# Editing a nanobody against an HTH HARE-type domain-containing protein

The target is an HTH HARE-type domain-containing protein: MVKSPEPSIEPGIHSSKVTERINATALELLKKHANGLRWSELVSMIMDSDPAFHPKTVNGCVWKLVEKYPDRVYKPSKGIFRLLEYK

The starting nanobody, numbered sequentially along its chain: QGQLVESGGGLVQPGGSLRLSCADAGSSEGLLFMGWYRQAPGKERELVARISSGGVINYADFVKGRFTISRDNAKSTLYLQMNSLKPEDTAMYYCAKYTFLPNGSIKGYWGQGTRVTVSA

Modelled complex:
């Protein structure tokens, strides 16, 4: 059985600009929350900030924050993201 | 599996109104976002409106106050009230649900759509 395909937004030239904006938003939110944010709070705040942000892209960016910014972001516990500057 | 069923589309004159409904038969886990998308022939599917489980609402710029998204959690139903309809609103309208899970995965579900035609 073939499921109805969802139109997908695959990475490309435009996705790198969107990815940069999502990551900047995430870092700014973590800066404003010195004790860190839970993944669900971070996803919600990013999603609520701009209707142009697609759910799958936001999810990918949030869960790769430590991998992308290992000198700026860490996880003090499971599911929580925090800036290293507050450690 | 999540299943979404849209209804309420139809033929309406410019300036008219329609109320779309989206019944969500599946259960919801994790962080939930629901929304309405539309697709006119030959065009890409575009966001119309989105609502988070926390009740924060986003509208596409073209809505300009004409549409209102709402959710009845008791009935597991998402609504789109469309007023002041214009011919350019003619499209297939789809309900979508995205669930963000604590393990880092995301699941997306779409209905089959309901057609809205706005013509003189």
């Amino acid at each position: 059985m073939v499921k109805s395909p969802e139109p997908s937004i695959e990475p490309g030239i435009h996705s790198s600009k969107v990815t940069e904006r999502i990551n900047a938003t995430a870092l700014e939110l973590l800066k404003k929350h010195a004790n860190g944010l839970r993944w669900s709070e971070l996803v919600s705040m990013i999603m609520d900030s701009d209707p142009a942000f697609h759910p799958k892209t936001v999810n990918g960016c949030v869960w790769k924050l430590v991998e992308k910014y290992p000198d700026r972001v860490y996880k003090p516990s499971k599911g929580i993201f925090r800036l290293l500057e507050y450690k | 599996q999540g299943q979404l069923v849209e209804s309420g589309g139809g033929l309406v004159q410019p300036g008219g109104s329609l109320r779309l409904s989206c019944a969500d038969a599946g259960s919801s886990e994790g962080l939930l976002f629901m929304g309405w998308y539309r697709q006119a022939p030959g065009k890409e599917r575009e966001l119309v409106a989105r609502i988070s489980s926390g009740g924060v609402i986003n509208y596409a710029d073209f809505v300009k106050g004409r549409f209102t998204i709402s959710r009845d959690n008791a009935k597991s139903t998402l609504y789109l009230q469309m007023n002041s309809l214009k011919p350019e609103d003619t499209a297939m309208y789809y309900c979508a649900k995205y669930t963000f899970l604590p393990n880092g995965s995301i699941k997306g579900y779409w209905g089959q759509g309901t057609r809205v035609t706005v013509s003189a």

All structures and binding outcomes here are computational estimates, and none has been measured.

## The CDR2 and CDR3 loops

Would I57P with S105G disrupt binding, when binder Ile57 has no steady target contact and binder Ser105 only grazes target Asn59?

Yes, predicted binding falls sharply, and no reliable bound arrangement emerges. Proline may distort the CDR2 backbone, or glycine may loosen CDR3, but the contacts do not explain the loss.

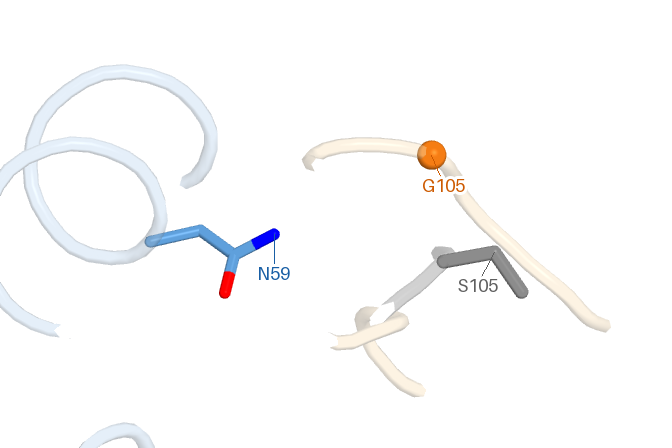
S105G near target Asn59, with the old side chain in gray, the new in orange and the target in blue. These views use one predicted model apiece and draw its polar contacts as dashes; the text follows the consensus of the predictions, so the two can differ.

Is Y98L with G104S bad news, given that binder Tyr98 lies against target His54, Pro55 and Lys56, and binder Gly104 makes a backbone hydrogen bond to target Asn59?

Yes, modelled binding suffers badly. The binder shifts, and of those three partners its Leu98 keeps only Pro55. Its Ser104 retains the bond and reaches target Trp39 and Trp63, which may not offset the lost aromatic surface.

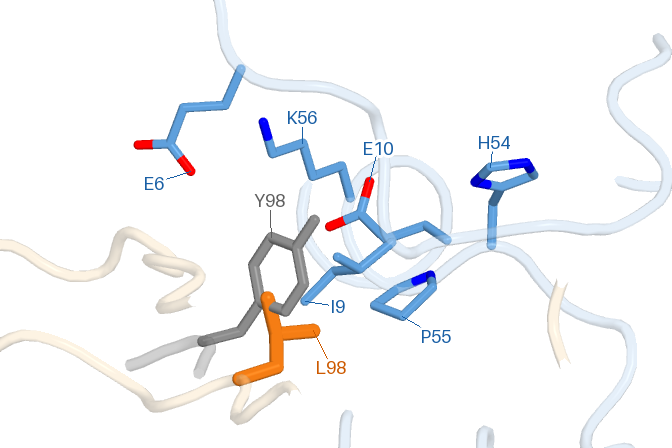
Y98L beside target His54, Pro55 and Lys56.

Is binding preserved, improved or reduced following S52V and I106T, where binder Ser52 brushes target Asp48 and binder Ile106 rests on target Pro55, Lys56 and Asn59?

It is predicted to be greatly reduced, with no dependable placement of the binder. Valine removes a hydroxyl near an acid, while threonine adds one at a packing site, so either could be responsible.

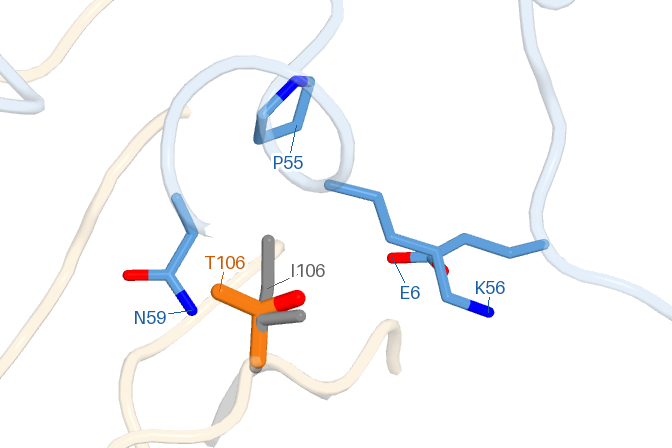
I106T beside target Pro55, Lys56 and Asn59.

## CDR2 around target Asp48 and Pro51

What happens with R50W and S52Y, which replace both that serine and binder Arg50, a hydrogen-bond donor to the backbone of target Met47, Asp50 and Phe53?

Computed binding goes far down. In a shifted complex, binder Trp50 finds no steady partner, although binder Tyr52 meets target Met47 and Pro51. Two large rings may be hard to accommodate here.

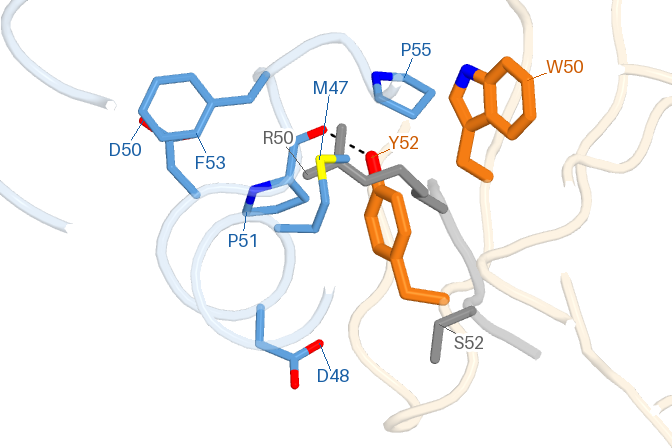
R50W and S52Y near target Met47, Asp48, Asp50 and Pro51.

Would R50V alone disrupt binding, given that the arginine makes those hydrogen bonds and also lies against target Met47 and Pro51?

No, it enhances predicted binding, and this variant becomes the current lead. Binder Val50 touches only target Pro51, but the nanobody resettles, bringing its Leu32 onto target Val43 and Ser44 and its Phe33 onto target Pro55. This new CDR1 packing may outweigh the lost bonds.

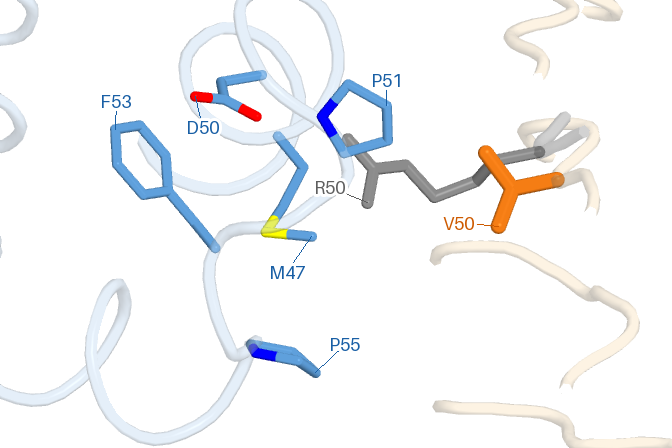
R50V near target Met47, Asp50, Pro51 and Phe53.

Does V56H spell trouble where binder Val56 sits against target Asp48?

Yes, expected binding suffers heavily, and the complex cannot be modelled with confidence. Histidine can pair with an aspartate, but its ring may be too bulky for this spot.

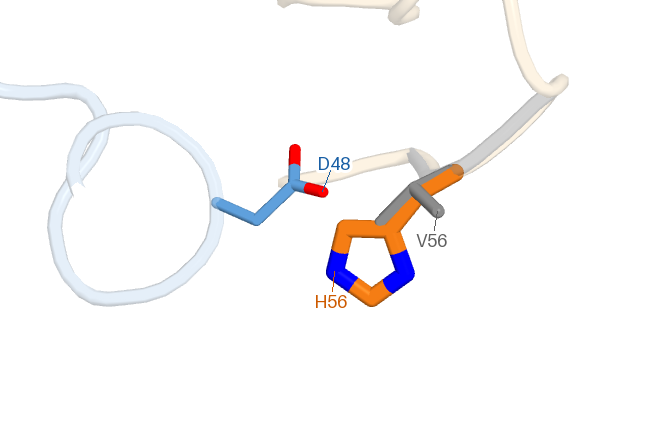
V56H laid onto the earlier design's pose, beside target Asp48.

Does binding hold, rise or fall following N58R and Y98N, with binder Asn58 touching target Pro51 and binder Tyr98 touching target Pro55?

It falls steeply in the prediction, leaving no trustworthy complex. As in the Y98L step, losing the ring is a plausible cause, though the long arginine could also interfere.

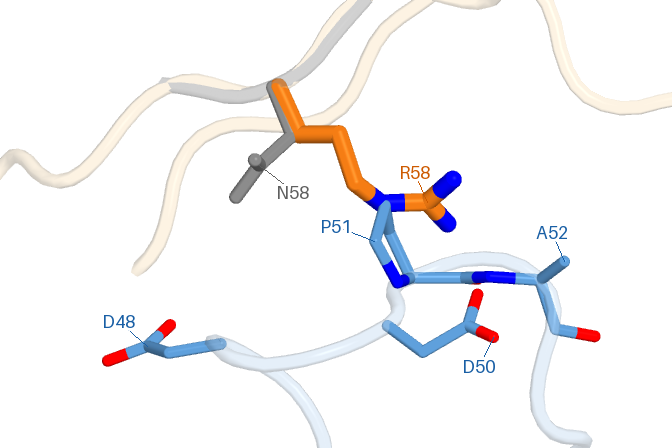
N58R laid onto the earlier design's pose, near target Asp48, Asp50 and Pro51.

## CDR3 along target Pro55 and Asn59

What becomes of binding with I106Q, where binder Ile106 nestles against target Pro55 and Asn59?

It is predicted to plunge, and the binder finds no convincing position. Glutamine's polar amide is probably a poor substitute for a branched hydrocarbon against the proline ring.

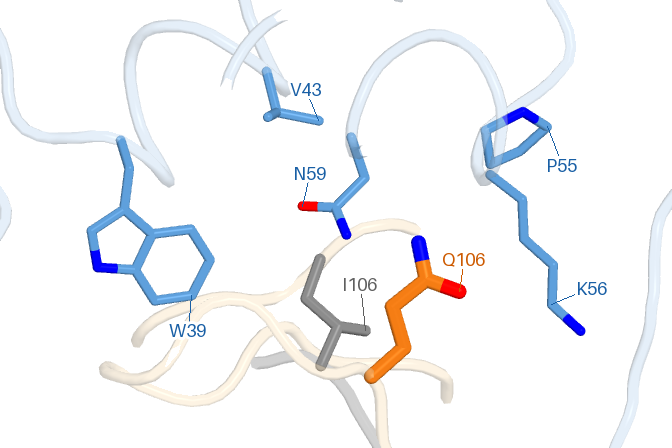
I106Q near target Pro55, Lys56 and Asn59.

Would Y98F with S105G disrupt binding, where binder Tyr98 meets target Pro55 and binder Ser105 skims target Trp39 and Asn59?

Yes, modelled binding weakens. Both new residues keep those contacts, while binder Ile106 trades target Pro55 for Lys56. The missing tyrosine hydroxyl or a more flexible loop could account for the decline.

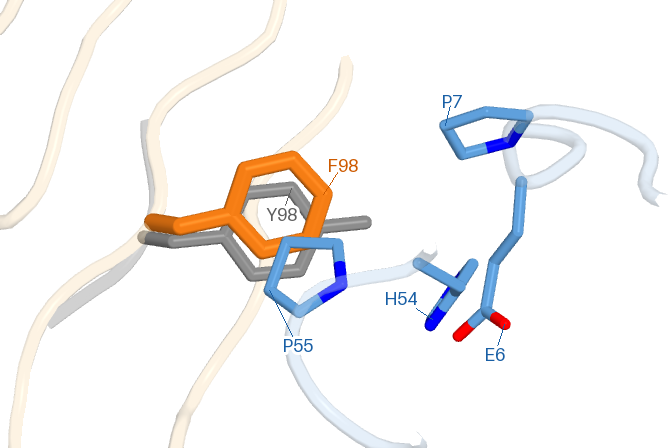
Y98F near target Glu6, His54 and Pro55.

Is G104L with S105P bad news, when the edits replace that same serine and binder Gly104, whose backbone hydrogen-bonds to target Asn59 and Trp63?

Yes, computed binding suffers severely, with no reliable structure to inspect. Glycine allows backbone angles that leucine resists, and proline restricts the chain further, so either edit may bend the loop away from its partners.

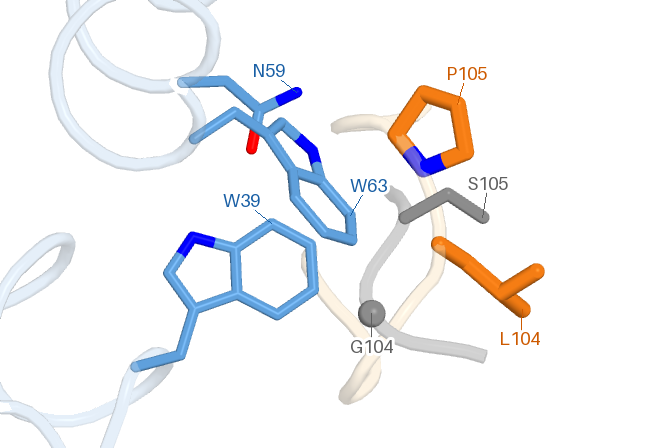
G104L and S105P near target Trp39, Asn59 and Trp63.

Is binding preserved, improved or reduced following I106N, again at the binder isoleucine resting on target Pro55 and Asn59?

Predicted binding is much reduced. The binder shifts, though its Asn106 still touches target Pro55 and forms hydrogen bonds with that residue's backbone and with target Lys56. Together with the glutamine result, this suggests that polar contacts cannot replace nonpolar packing here.

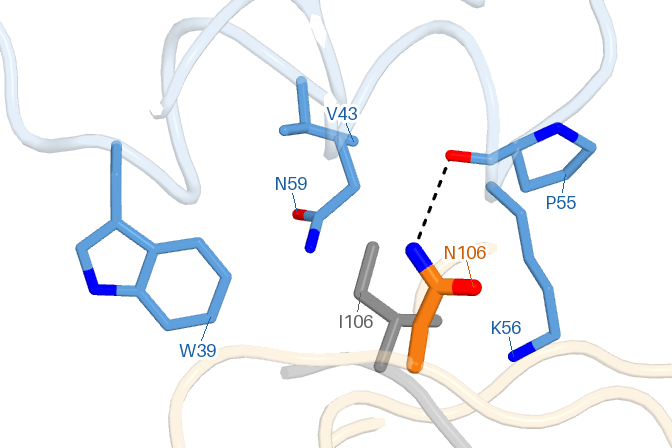
I106N near target Pro55, Lys56 and Asn59.

## The loops along the target helix from Trp39 to Asp48

What happens with L32G and V50A, where binder Leu32 covers target Val43, Ser44 and Met47, and binder Val50 touches target Pro51?

Expected binding goes down. The complex rearranges, and binder Ala50 still reaches target Pro51, but binder Gly32 has no lasting contact. Losing leucine's cover of the helix seems the likelier cause, although the two edits are not separated.

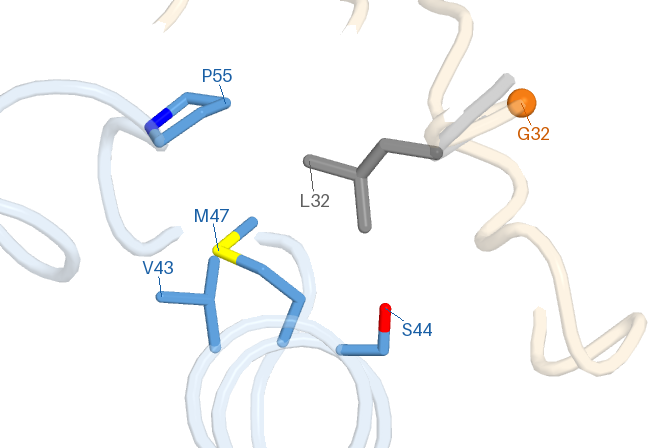
L32G beside target Val43, Ser44 and Met47.

Would V50R with G54R disrupt binding, when binder Val50 meets only target Pro51 and binder Gly54 has no regular partner?

No, predicted binding improves, and both edits pass into the current lead. Binder Arg50 hydrogen-bonds to the backbone of target Met47, Asp50 and Pro51, and binder Arg54 forms a salt bridge with target Asp48. Binder Asn58 also regains its bond to that aspartate's backbone. Positive side chains plausibly suit this patch of acids and exposed carbonyls at the helix end.

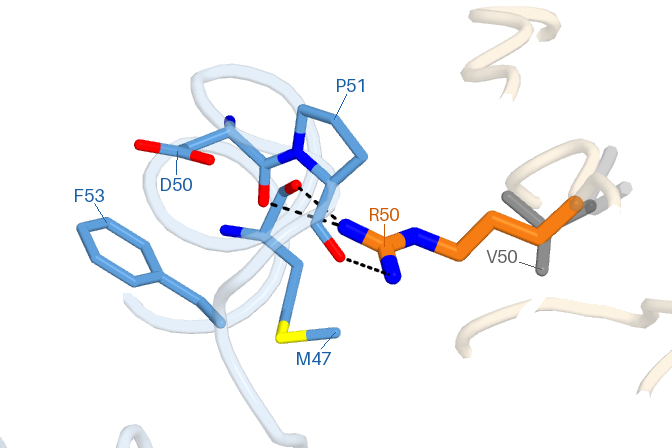
V50R near target Met47, Asp50, Pro51 and Phe53.

Is F33L a problem for binding, given that binder Phe33 leans on target Met47 and Pro55?

No, modelled binding is about the same, and the current lead keeps its phenylalanine. Binder Leu33 only grazes those residues, but binder Leu32 reaches target Pro55 and binder Arg50 adds a bond to the backbone of target Phe53, which may compensate.

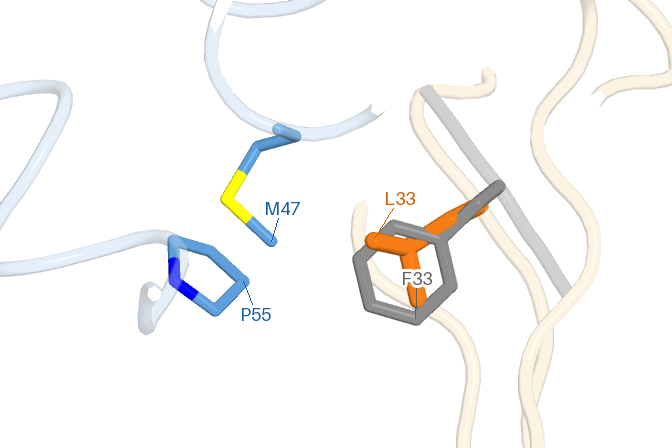
F33L beside target Met47 and Pro55.

Does binding hold, rise or fall following F100I, where binder Phe100 spreads across target Trp39, Ser40 and Val43?

Computed binding drops sharply. Binder Ile100 keeps only target Ser40, while binder Leu32 loses target Met47 and binder Gly104 loses its bond to target Trp63. The broad ring probably fills a space that isoleucine cannot, steadying the contacts around it.

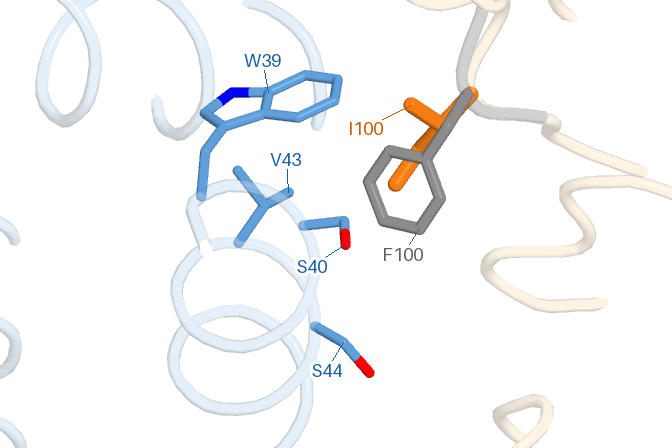
F100I beside target Trp39, Ser40 and Val43.

## CDR2 at the end of that helix

What happens in the N58Q variant, given that binder Asn58 bonds to the backbone of target Asp48 and touches target Pro51?

Predicted binding stays roughly level, and the edit is not carried forward. Binder Gln58 keeps both contacts, lies against target Asp48 and bonds to the backbone of target Met47. Either amide seems to fit, and the longer one's flexibility may cancel its extra contacts.

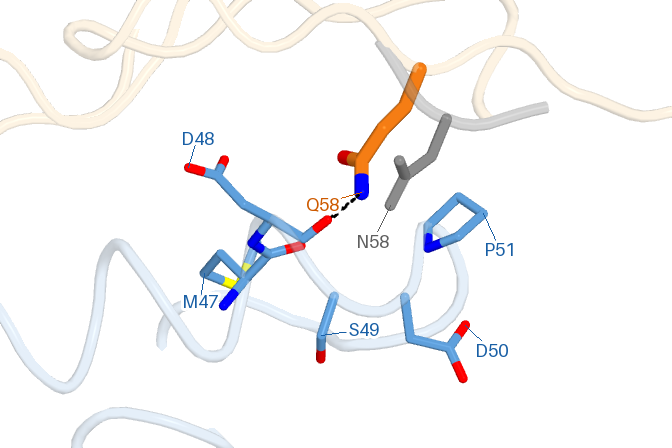
N58Q near target Met47, Asp48 and Pro51.

Would R50L with V56A disrupt binding, where binder Arg50 bonds to the backbone of target Met47, Asp50 and Pro51, and binder Val56 rests on target Asp48?

Yes, expected binding declines. Binder Leu50 touches target Pro51 but cannot make those bonds, binder Ala56 scarcely reaches target Asp48, and binder Asn58 loses its bond there. Either the broken polar network or the thinner packing could be responsible.

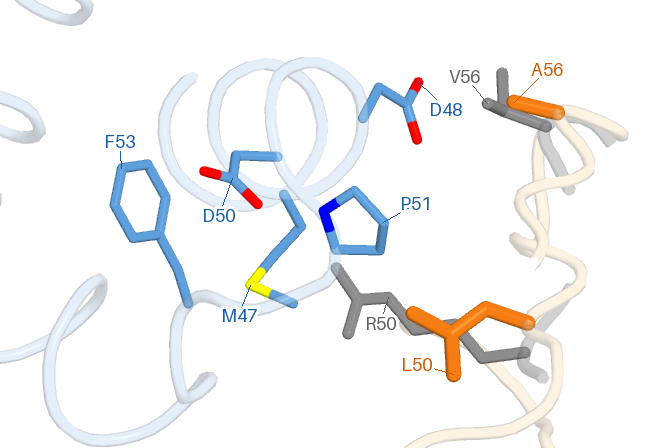
R50L and V56A near target Met47, Asp48, Asp50 and Pro51.

Is R54Y bad news, when binder Arg54 forms a salt bridge with target Asp48?

Yes, modelled binding suffers. Binder Tyr54 makes no consistent contact, which suggests that this position benefits from arginine's charge and reach more than from bulk.

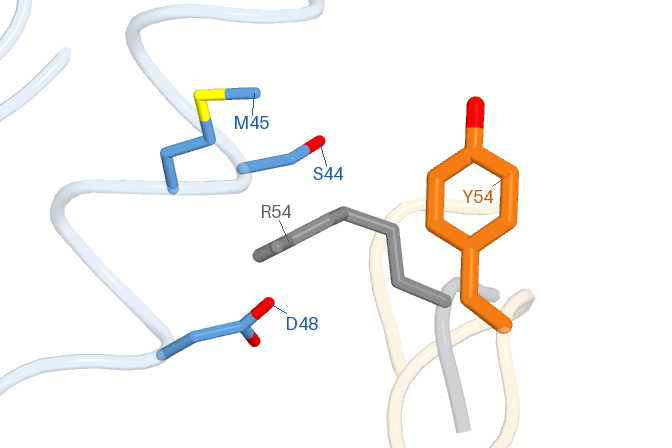
R54Y near target Ser44, Met45 and Asp48.

## The interface as a whole

The best design overall comes from the step with V50R and G54R: QGQLVESGGGLVQPGGSLRLSCADAGSSEGLLFMGWYRQAPGKERELVARISSRGVINYADFVKGRFTISRDNAKSTLYLQMNSLKPEDTAMYYCAKYTFLPNGSIKGYWGQGTRVTVSA

Its complex is modelled with confidence, and its predicted binding is far better than that of the starting nanobody. Because binder position 50 returns to arginine, the two sequences differ only by G54R, which isolates that edit as the source of the net gain.

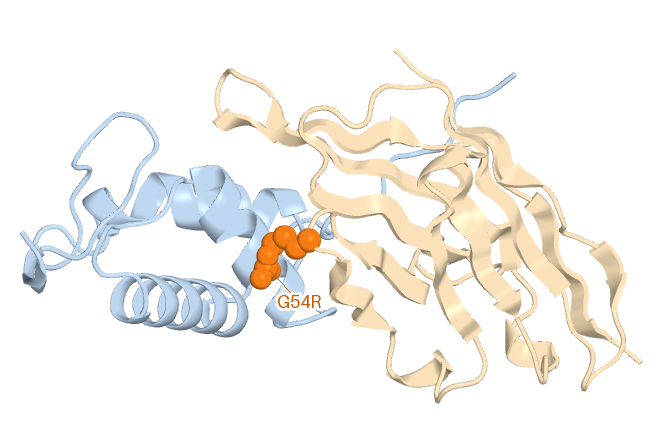
The whole final complex, with the target in pale blue, the binder in pale orange and the G54R side chain as orange spheres.

In the binder's CDR2, the predictions favor positive charge and hydrogen-bond donors: Arg54 paired with target Asp48, and Arg50 facing the target backbone from Met47 to Pro51. Valine is also workable at binder position 50, where it beats arginine while position 54 is glycine. Around them, binder Ser52 bonds to target Asp48, compact Val56 lies against it, and position 58 accepts asparagine or glutamine.

Elsewhere, they favor nonpolar and aromatic side chains. Binder Phe100 covers target Trp39 and Val43, and binder Ile106 sits on target Pro55 and Asn59. Paired edits suggest, less firmly, keeping the binder's Leu32 on the helix, its Tyr98 on target Pro55 and its Gly104 beside target Asn59 and Trp63. Binder position 33 tolerates phenylalanine or leucine.

On the binder, the predictions argue against polar residues at 106, isoleucine in place of the ring at 100, histidine at 56 and losing the charge at 54. They also disfavor large rings at 50 and 52 together, and both variants that introduce a proline.